The binder, a nanobody, covered a compact patch on an AsnC family transcriptional regulator from Sinobacterium. The patch ran from an acidic stretch of helix, through a short loop, into the beginning of a strand. All structures here are models, and every statement about binding is a prediction drawn from a computed interface, with nothing measured.

Target sequence: MSINSRLLVLLQQNSRATVTELASQLGVSRITVKEHMQRLEKEAIASYTVKLKDEITAQQVRALVLIAVDQGMMKQLSSQLRGIHSVVALHSISGEYDYAATLCADNTALLDQDIDRISETEGVLRTMTSVILSTKFSR

Starting nanobody: QVQLQESGGGLVQAGGSLRLSCKASGIIISDFAMTWYRQAPGKERELVALIYSKGSTNTVDSVKGRFTISRDNVQNTVYLEMNNLKPEDTAVYYCNAKNAREGLNYWGQGTQVTVSS

Backbone model:
Amino acid sequence: MSINSRLLVLLQQNSRATVTELASQLGVSRITVKEHMQRLEKEAIASYTVKLKDEITAQQVRALVLIAVDQGMMKQLSSQLRGIHSVVALHSISGEYDYAATLCADNTALLDQDIDRISETEGVLRTMTSVILSTKFSR
Amino acid sequence: QVQLQESGGGLVQAGGSLRLSCKASGIIISDFAMTWYRQAPGKERELVALIYSKGSTNTVDSVKGRFTISRDNVQNTVYLEMNNLKPEDTAVYYCNAKNAREGLNYWGQGTQVTVSS
């Protein structure tokens, strides 16, 4: 693997690793690490963020909502759905439905409220909701 | 046999008022988002006002302050109160009932509103 690829793997494992630690693990100088990090932050790394522990998120409820859309409304609809804060992901999909949305809310009442907002948005023809009971794994 | 029957349209002078009604049968309107649309000749149909299943409302900017949507769940009827009418409000007005959770979408046949200058 290239130095850039190896550096990315190390940062994905621990983004708080020091330049000294990264240099030691990569077998290069601190200056070399800094140069590659600056390049990666400019060209490849969109942002740094945090992953919460499972016990913090265990009380949240998640759902998959499939959305059938009036063809003339698809562009407008993705913008409107972005405004619904429980919607954490929206995918264009093939088949019977046009979008798949992943929702995450603090409780079932808030989840249901936002499913209603999706369902009553102009251009939405049909929705199908599956509440996610557990996540078996995630890569 | 779901039916939405619009009424209350007609010819009115600019500055006048009309109240449109949409009587529903075969559905319970509080389970639906109820919307008034309009379509002027040669133009695309456009949303005018909407009352959500939970009762909140939304109106488009071009008619805000002049048009009010409401409903009577006992009479199973949706209303559009139109005040200070302008010639550009001339259109066929359609009632729509939508419940996307059930995949249901129903339309009325429309009522003509003509505003003379």
């Amino acid at each position: 693997m290239s130095i850039n690829s190896r550096l990315l793997v190390l940062l994905q494992q621990n983004s708080r690793a020091t330049v000294t630690e990264l240099a030691s693990q990569l077998g290069v100088s601190r200056i070399t690490v800094k140069e590659h990090m600056q390049r990666l932050e400019k060209e490849a790394i969109a942002s740094y963020t945090v992953k919460l522990k499972d016990e913090i998120t265990a009380q949240q409820v998640r759902a998959l909502v499939l959305i059938a859309v009036d063809q003339g409304m698809m562009k407008q609809l993705s913008s409107q759905l972005r405004g619904i804060h429980s919607v954490v992901a929206l995918h264009s999909i093939s088949g019977e439905y046009d979008y798949a949305a992943t929702l995450c809310a603090d409780n079932t009442a808030l989840l249901d409220q936002d499913i209603d907002r999706i369902s009553e948005t102009e251009g939405v023809l049909r929705t199908m909701t599956s509440v996610i009971l557990s996540t078996k794994f995630s890569r | 046999q779901v039916q939405l029957q619009e009424s209350g349209g007609g010819l009115v002078q600019a500055g006048g008022s009309l109240r449109l009604s949409c009587k529903a049968s075969g559905i319970i309107i509080s389970d639906f988002a109820m919307t008034w649309y309009r379509q002027a000749p040669g133009k695309e149909r456009e949303l005018v006002a909407l009352i959500y299943s939970k009762g909140s409302t939304n109106t488009v900017d071009s008619v805000k302050g002049r048009f009010t949507i409401s409903r009577d769940n006992v009479q199973n009827t949706v209303y559009l109160e139109m005040n200070n009418l302008k010639p550009e409000d001339t259109a066929v007005y359609y009632c729509n009932a939508k419940n996307a959770r059930e995949g249901l979408n129903y339309w009325g046949q429309g009522t003509q509103v003509t505003v003379s200058s």

Residues are numbered sequentially along each chain, without an antibody numbering scheme. The target's helix contributed Asp112, Gln113, Ile115, Asp116, Ser119 and Glu120, its loop ran from Thr121 to Val124, and its strand held Leu125, Arg126 and Thr127.

In the starting model, the binder's Ala33 in CDR1 and Tyr52 and Ser53 in CDR2 gathered around the target's Glu120, while framework residue Leu47 rested on Glu122. From CDR3, Lys98 hydrogen-bonded to the backbone of Thr121 and Val124, Ala100 lay against the strand, and Arg101 reached the helix. Each mutant below carried one change to the binder and was compared with the reference, meaning the best design up to that point.

## Mutant 1: Ser53→Thr

Ser53, in CDR2, hydrogen-bonded to the target's Glu120 through both its backbone and its side chain. With threonine there, the design ranked better and became the reference.

Thr53 kept those hydrogen bonds and also packed against Glu120. Threonine retains serine's hydroxyl and adds a methyl group, so the gain probably came from a closer fit that cost no polar contact.

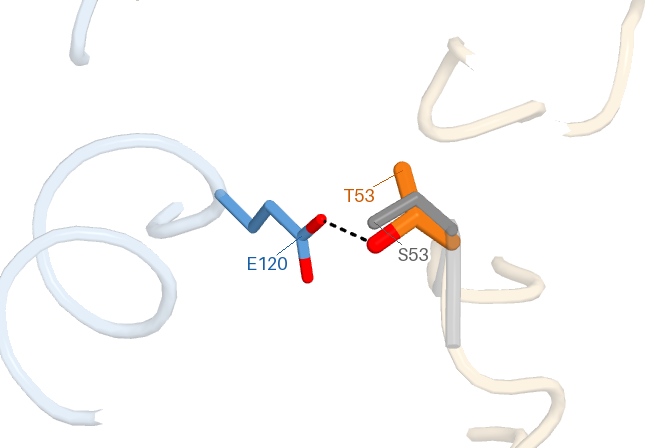
Ser53→Thr beside the target's Glu120, with the old side chain in gray, the new one in orange and target residues in blue. Each close-up shows one of several predicted models, with close polar atoms joined by dashes; a bond that most other predictions lack is treated as absent in the text.

## Mutant 2: Ala100→Ile

In the reference, CDR3's Ala100 packed against the target's Ser119, Val124 and Arg126, and its backbone hydrogen-bonded to that of Thr127. The isoleucine mutant ranked far worse.

It could not be placed on the target with confidence, so no new contacts could be assigned. A bulky, branched side chain may not fit where the two backbones come so close.

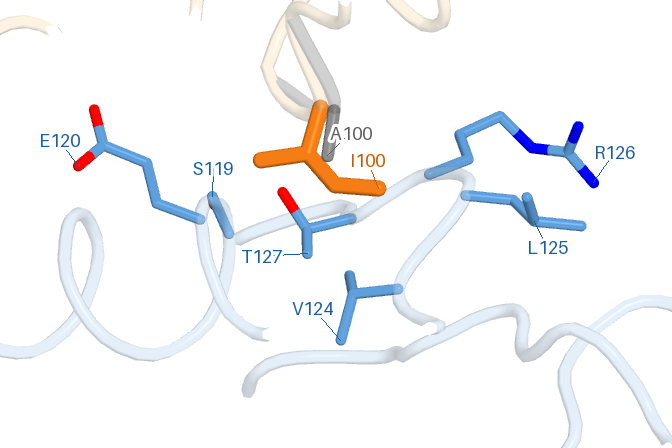
Ala100→Ile laid onto the earlier design's pose, with the target's Ser119, Glu120 and Val124 through Thr127.

## Mutant 3: Leu50→Arg

Leu50, in CDR2, only grazed the target's Glu120. Replacing it with arginine gave a design that ranked worse, and the reference stood.

Arg50 formed a salt bridge with Glu122, but the binder's Leu47 lost its packing on that same glutamate, and Lys98 lost its hydrogen bond to the backbone of Thr121. The new charge pair apparently did not make up for the disturbed contacts with the target's loop.

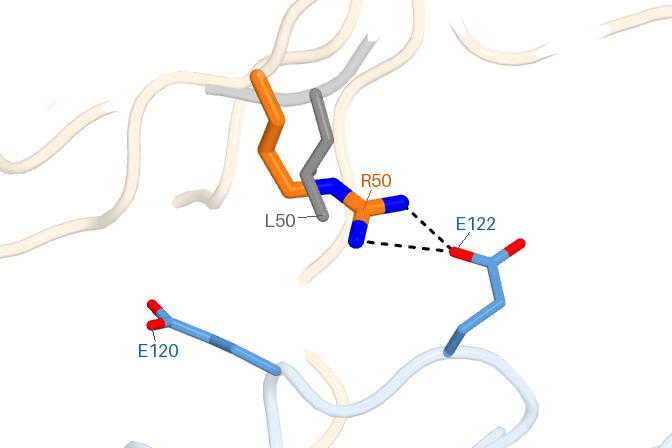
Leu50→Arg with the target's Glu120 and Glu122.

## Mutant 4: Tyr52→Arg

The ring of Tyr52, in CDR2, packed against the target's Glu120. Arginine in its place ranked better, and this change was carried forward alongside Thr53.

Arg52 also packed on Glu120, without forming a salt bridge, so the contacts alone did not explain the gain. Its long side chain may have preserved the packing while bringing positive charge near an acidic surface.

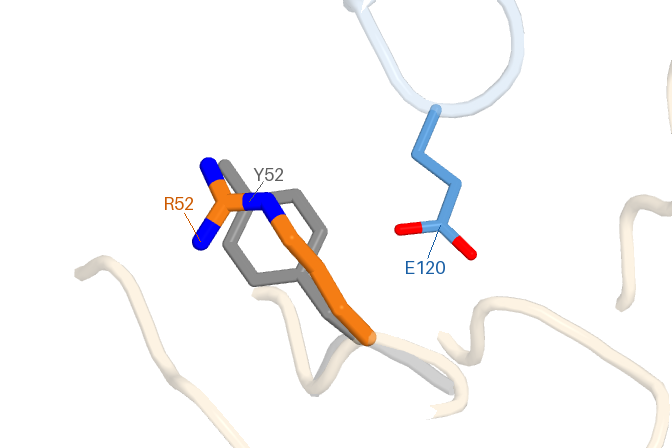
Tyr52→Arg next to the target's Glu120.

## Mutant 5: Glu102→Gln

Glu102, in CDR3, had no consistent contact with the target. Swapping it for glutamine left the ranking about the same, and the change was not kept.

Gln102 made no lasting contact either. Removing a negative charge might seem helpful against an acidic patch, but this residue was probably too far from the surface for it to matter.

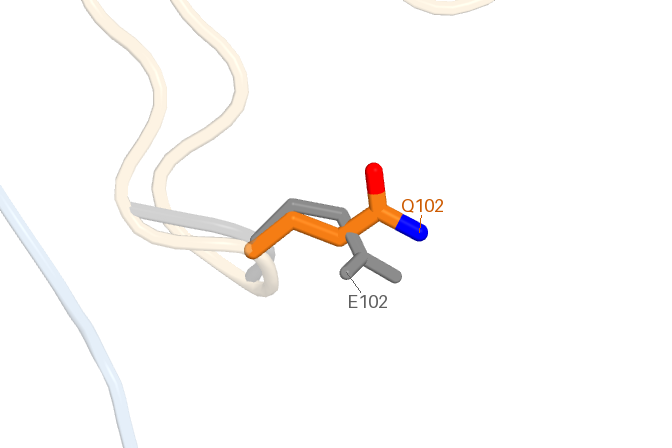
Glu102→Gln, with no target residue close enough to be drawn.

## Mutant 6: Lys54→Arg

Lys54, in CDR2, formed a salt bridge with Asp116 on the target's helix. The arginine version ranked better and took over as the reference, now carrying Arg52, Thr53 and Arg54.

Arg54 kept the bridge to Asp116, added one to Asp112 and packed against Gln113. The two aspartates lie a helical turn apart, and arginine's broad guanidinium group probably spanned them in a way that lysine's single amine could not.

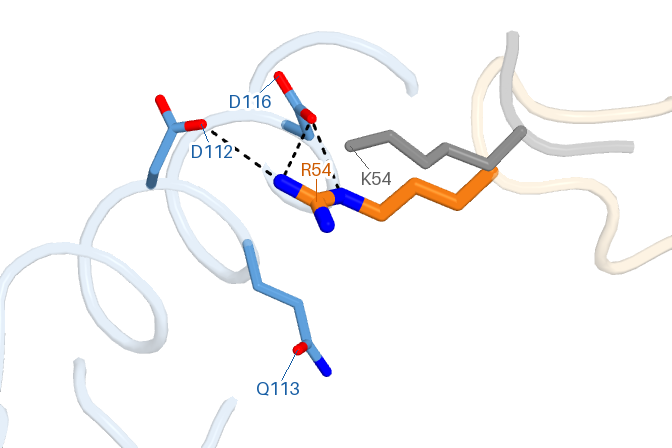
Lys54→Arg with the target's Asp112, Gln113 and Asp116.

## Mutant 7: Gly103→Ser

Gly103, in CDR3, lightly brushed Leu125 and Arg126 on the target's strand. A serine here ranked worse and was set aside.

Ser103 packed against Arg126, so the decline came despite added contact. Glycine can adopt backbone angles that other residues find costly, and CDR3 may have needed that freedom, or simply the empty space.

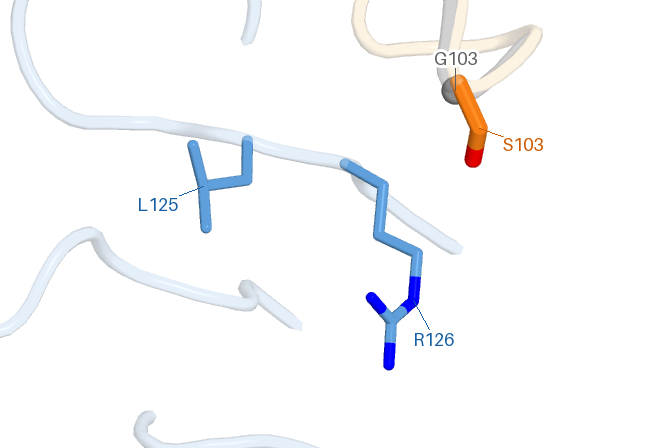
Gly103→Ser beside the target's Leu125 and Arg126.

## Mutant 8: Arg54→Phe

The reference's Arg54 bridged the target's Asp112 and Asp116 and lay against Gln113. With phenylalanine, the design ranked far worse.

Phe54 packed on Asp116 but made no salt bridges and no longer rested on Gln113. A nonpolar ring offers carboxylates neither charge nor hydrogen-bond donors, which likely accounted for the large drop.

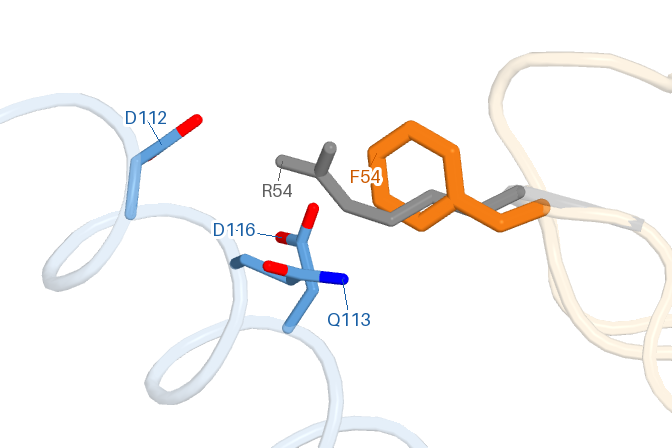
Arg54→Phe with the target's Asp112, Gln113 and Asp116.

## Mutant 9: Arg101→Gln

Arg101, in CDR3, formed salt bridges with the target's Asp112 and Asp116, hydrogen-bonded to the backbone of Asp112 and packed on Ile115. Glutamine at this position ranked far worse.

Gln101 hydrogen-bonded to Asp116 and Ser119 and packed on Ser119, but it had no contact with Asp112 or Ile115. The shorter, neutral side chain still found partners, yet these seemed a poor substitute for arginine's charge and reach.

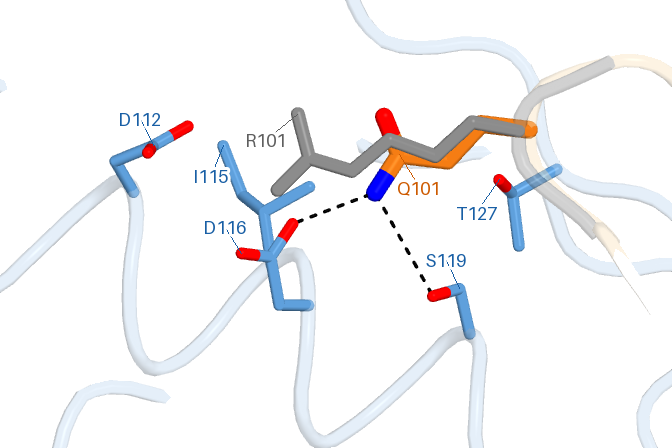
Arg101→Gln among the target's Asp112, Ile115, Asp116, Ser119 and Thr127.

## Mutant 10: Arg54→His

Histidine was the next replacement for Arg54, with its salt bridges to the target's Asp112 and Asp116 and its packing on Gln113. This mutant ranked far worse than the reference.

His54 made only glancing contact with Asp116. Histidine is shorter than arginine and mostly uncharged at neutral pH. Taken with lysine and phenylalanine, it suggested that this position needed a positive charge on a long side chain, and that polarity alone was not enough.

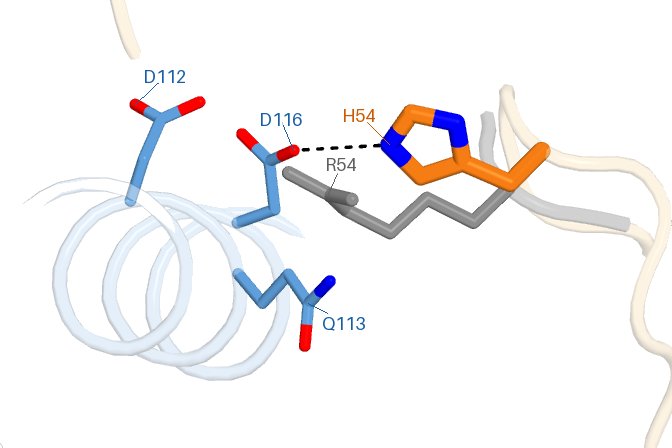
Arg54→His with the target's Asp112, Gln113 and Asp116.

## Mutant 11: Arg52→Asn

Arg52 packed against the target's Glu120 in the reference. Changing it to asparagine produced a design that ranked worse.

Asn52 both packed on Glu120 and hydrogen-bonded to it, and the binder's Lys98 gained a hydrogen bond to the backbone of Ser119. However, Thr53 lost its backbone and side-chain hydrogen bonds to Glu120, and Ala33 lost its packing there. The short amide seems to have engaged the glutamate at its neighbors' expense, whereas tyrosine and arginine had both left their contacts intact.

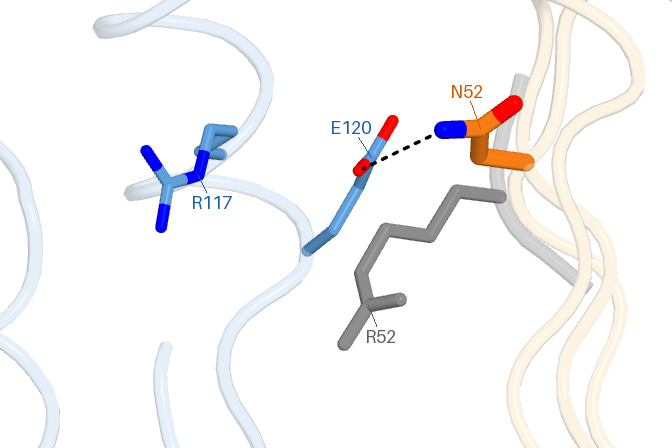
Arg52→Asn near the target's Arg117 and Glu120.

## Mutant 12: Gly103→Leu

Gly103, at the fringe of the target's Leu125 and Arg126, was next changed to leucine. The result ranked far worse.

Modeling gave no reliable bound arrangement for this mutant. Serine had already been a step down and the larger leucine fared worse still, consistent with tight space or a CDR3 shape that depended on glycine.

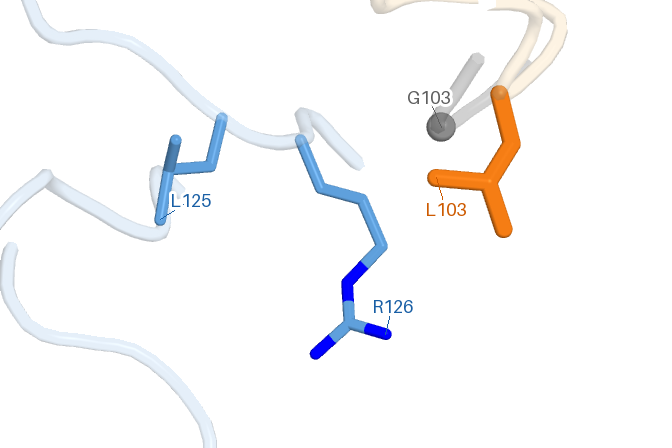
Gly103→Leu with the target's Leu125 and Arg126.

## Mutant 13: Ala100→Gln

In the current reference, Ala100 packed on the target's Ser119 and Arg126 and paired its backbone with that of Thr127. The glutamine mutant ranked far worse.

Gln100 kept those contacts, extended its packing to Val124 and Leu125, and hydrogen-bonded to the backbone of Ser119. The binder's Arg54 also gained packing on Asp116. But Lys98 lost its hydrogen bonds to the backbone of Thr121 and Val124, and Leu47 came off Glu122. Making room for the longer side chain probably pushed the binder away from the target's loop.

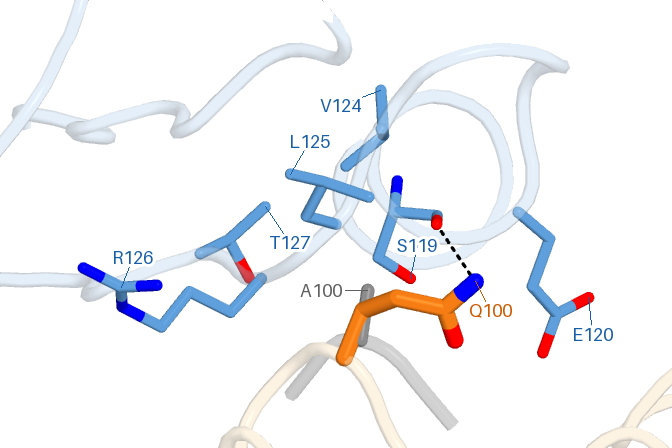
Ala100→Gln among the target's Ser119, Glu120 and Val124 through Thr127.

## Mutant 14: Ala33→Asn

Ala33, in CDR1, packed its methyl group against the target's Glu120. Asparagine there ranked far worse.

Asn33 still packed on Glu120, and the contacts gave no clear reason for so large a decline. One possibility is that the amide crowded a site already shared with the binder's Arg52 and Thr53, without gaining a hydrogen bond to the target in return.

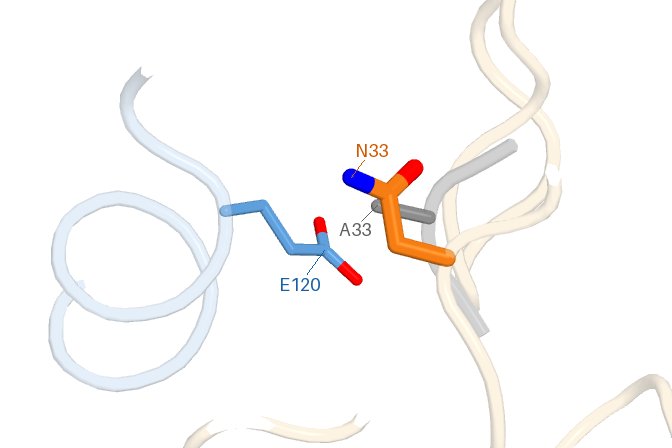
Ala33→Asn against the target's Glu120.

## Mutant 15: Ala100→Pro

Proline was then substituted for Ala100, which sat against the target's Ser119 and Arg126 and hydrogen-bonded to the backbone of Thr127. The design ranked far worse.

Pro100 retained these contacts and added packing on Val124 and Leu125, while the binder's Arg101 gained packing on Ser119. Yet Lys98 lost its hydrogen bonds to the backbone of Thr121 and Val124, and Arg101 lost its bond to the backbone of Asp112. The rigid ring likely shifted the CDR3 residues on either side.

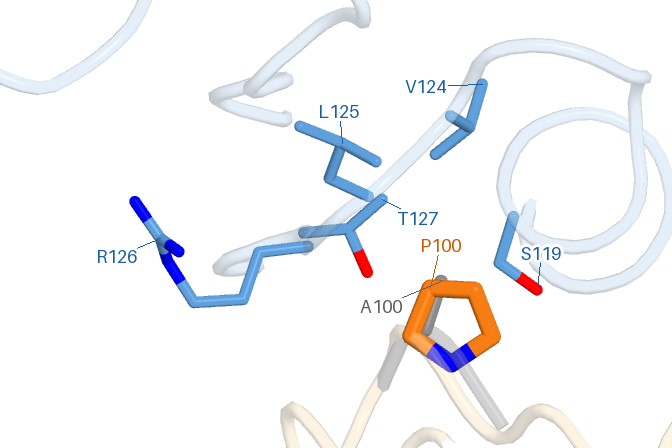
Ala100→Pro with the target's Ser119 and Val124 through Thr127.

## Mutant 16: Ala100→Ser

Serine added just a hydroxyl to Ala100, whose partners on the target were Ser119, Arg126 and the backbone of Thr127. This mutant ranked far worse, leaving the reference in place.

Ser100 kept alanine's contacts and added hydrogen bonds to the backbone of Ser119 and Val124, so the contacts did not account for the result. Burying a hydroxyl may have cost more than those bonds returned. Together, the four replacements suggested a site closely fitted to a methyl group.

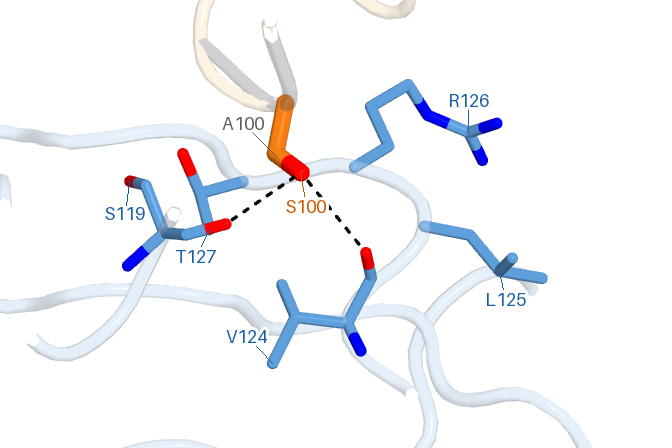
Ala100→Ser with the target's Ser119 and Val124 through Thr127.

## The resulting design and the target's preferences

The best design was mutant 6, Tyr52→Arg/Ser53→Thr/Lys54→Arg, with all three changes in CDR2. It ranked far better than the starting nanobody, and its interface was predicted with confidence.

Final nanobody: QVQLQESGGGLVQAGGSLRLSCKASGIIISDFAMTWYRQAPGKERELVALIRTRGSTNTVDSVKGRFTISRDNVQNTVYLEMNNLKPEDTAVYYCNAKNAREGLNYWGQGTQVTVSS

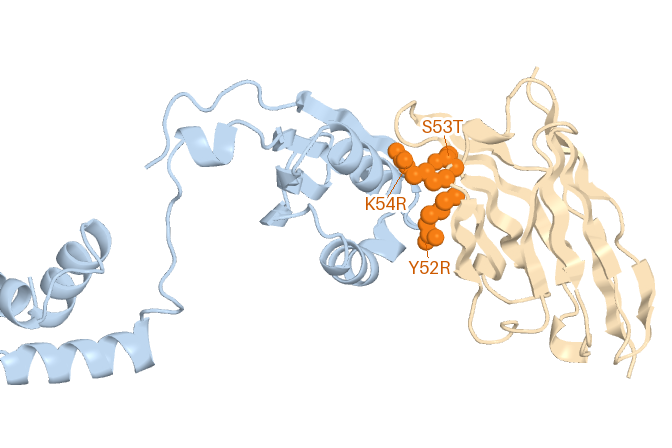
The whole final complex, with the target in pale blue, the binder in pale orange and the side chains that differ from the start as orange spheres.

The predictions favored long, positively charged side chains facing the target's Asp112 and Asp116, supplied by arginines at binder positions 54 and 101. Every neutral replacement tried at either position ranked far worse. Around the target's Glu120, they favored a small alanine at 33, arginine at 52 and threonine at 53, whose hydroxyl and methyl offered both hydrogen bonding and packing.

Along the target's loop and strand, the models favored leaving the close fit alone: Ala100 paired with the backbone of Thr127, and Gly103 beside Leu125 and Arg126. The binder's Lys98 and Leu47 were never changed themselves, but mutants that lost their contacts with the loop ranked worse, so those contacts appeared worth protecting. The predictions argued against anything larger at 33, 100 or 103, and against a new salt bridge or hydrogen bond that displaced contacts already in place.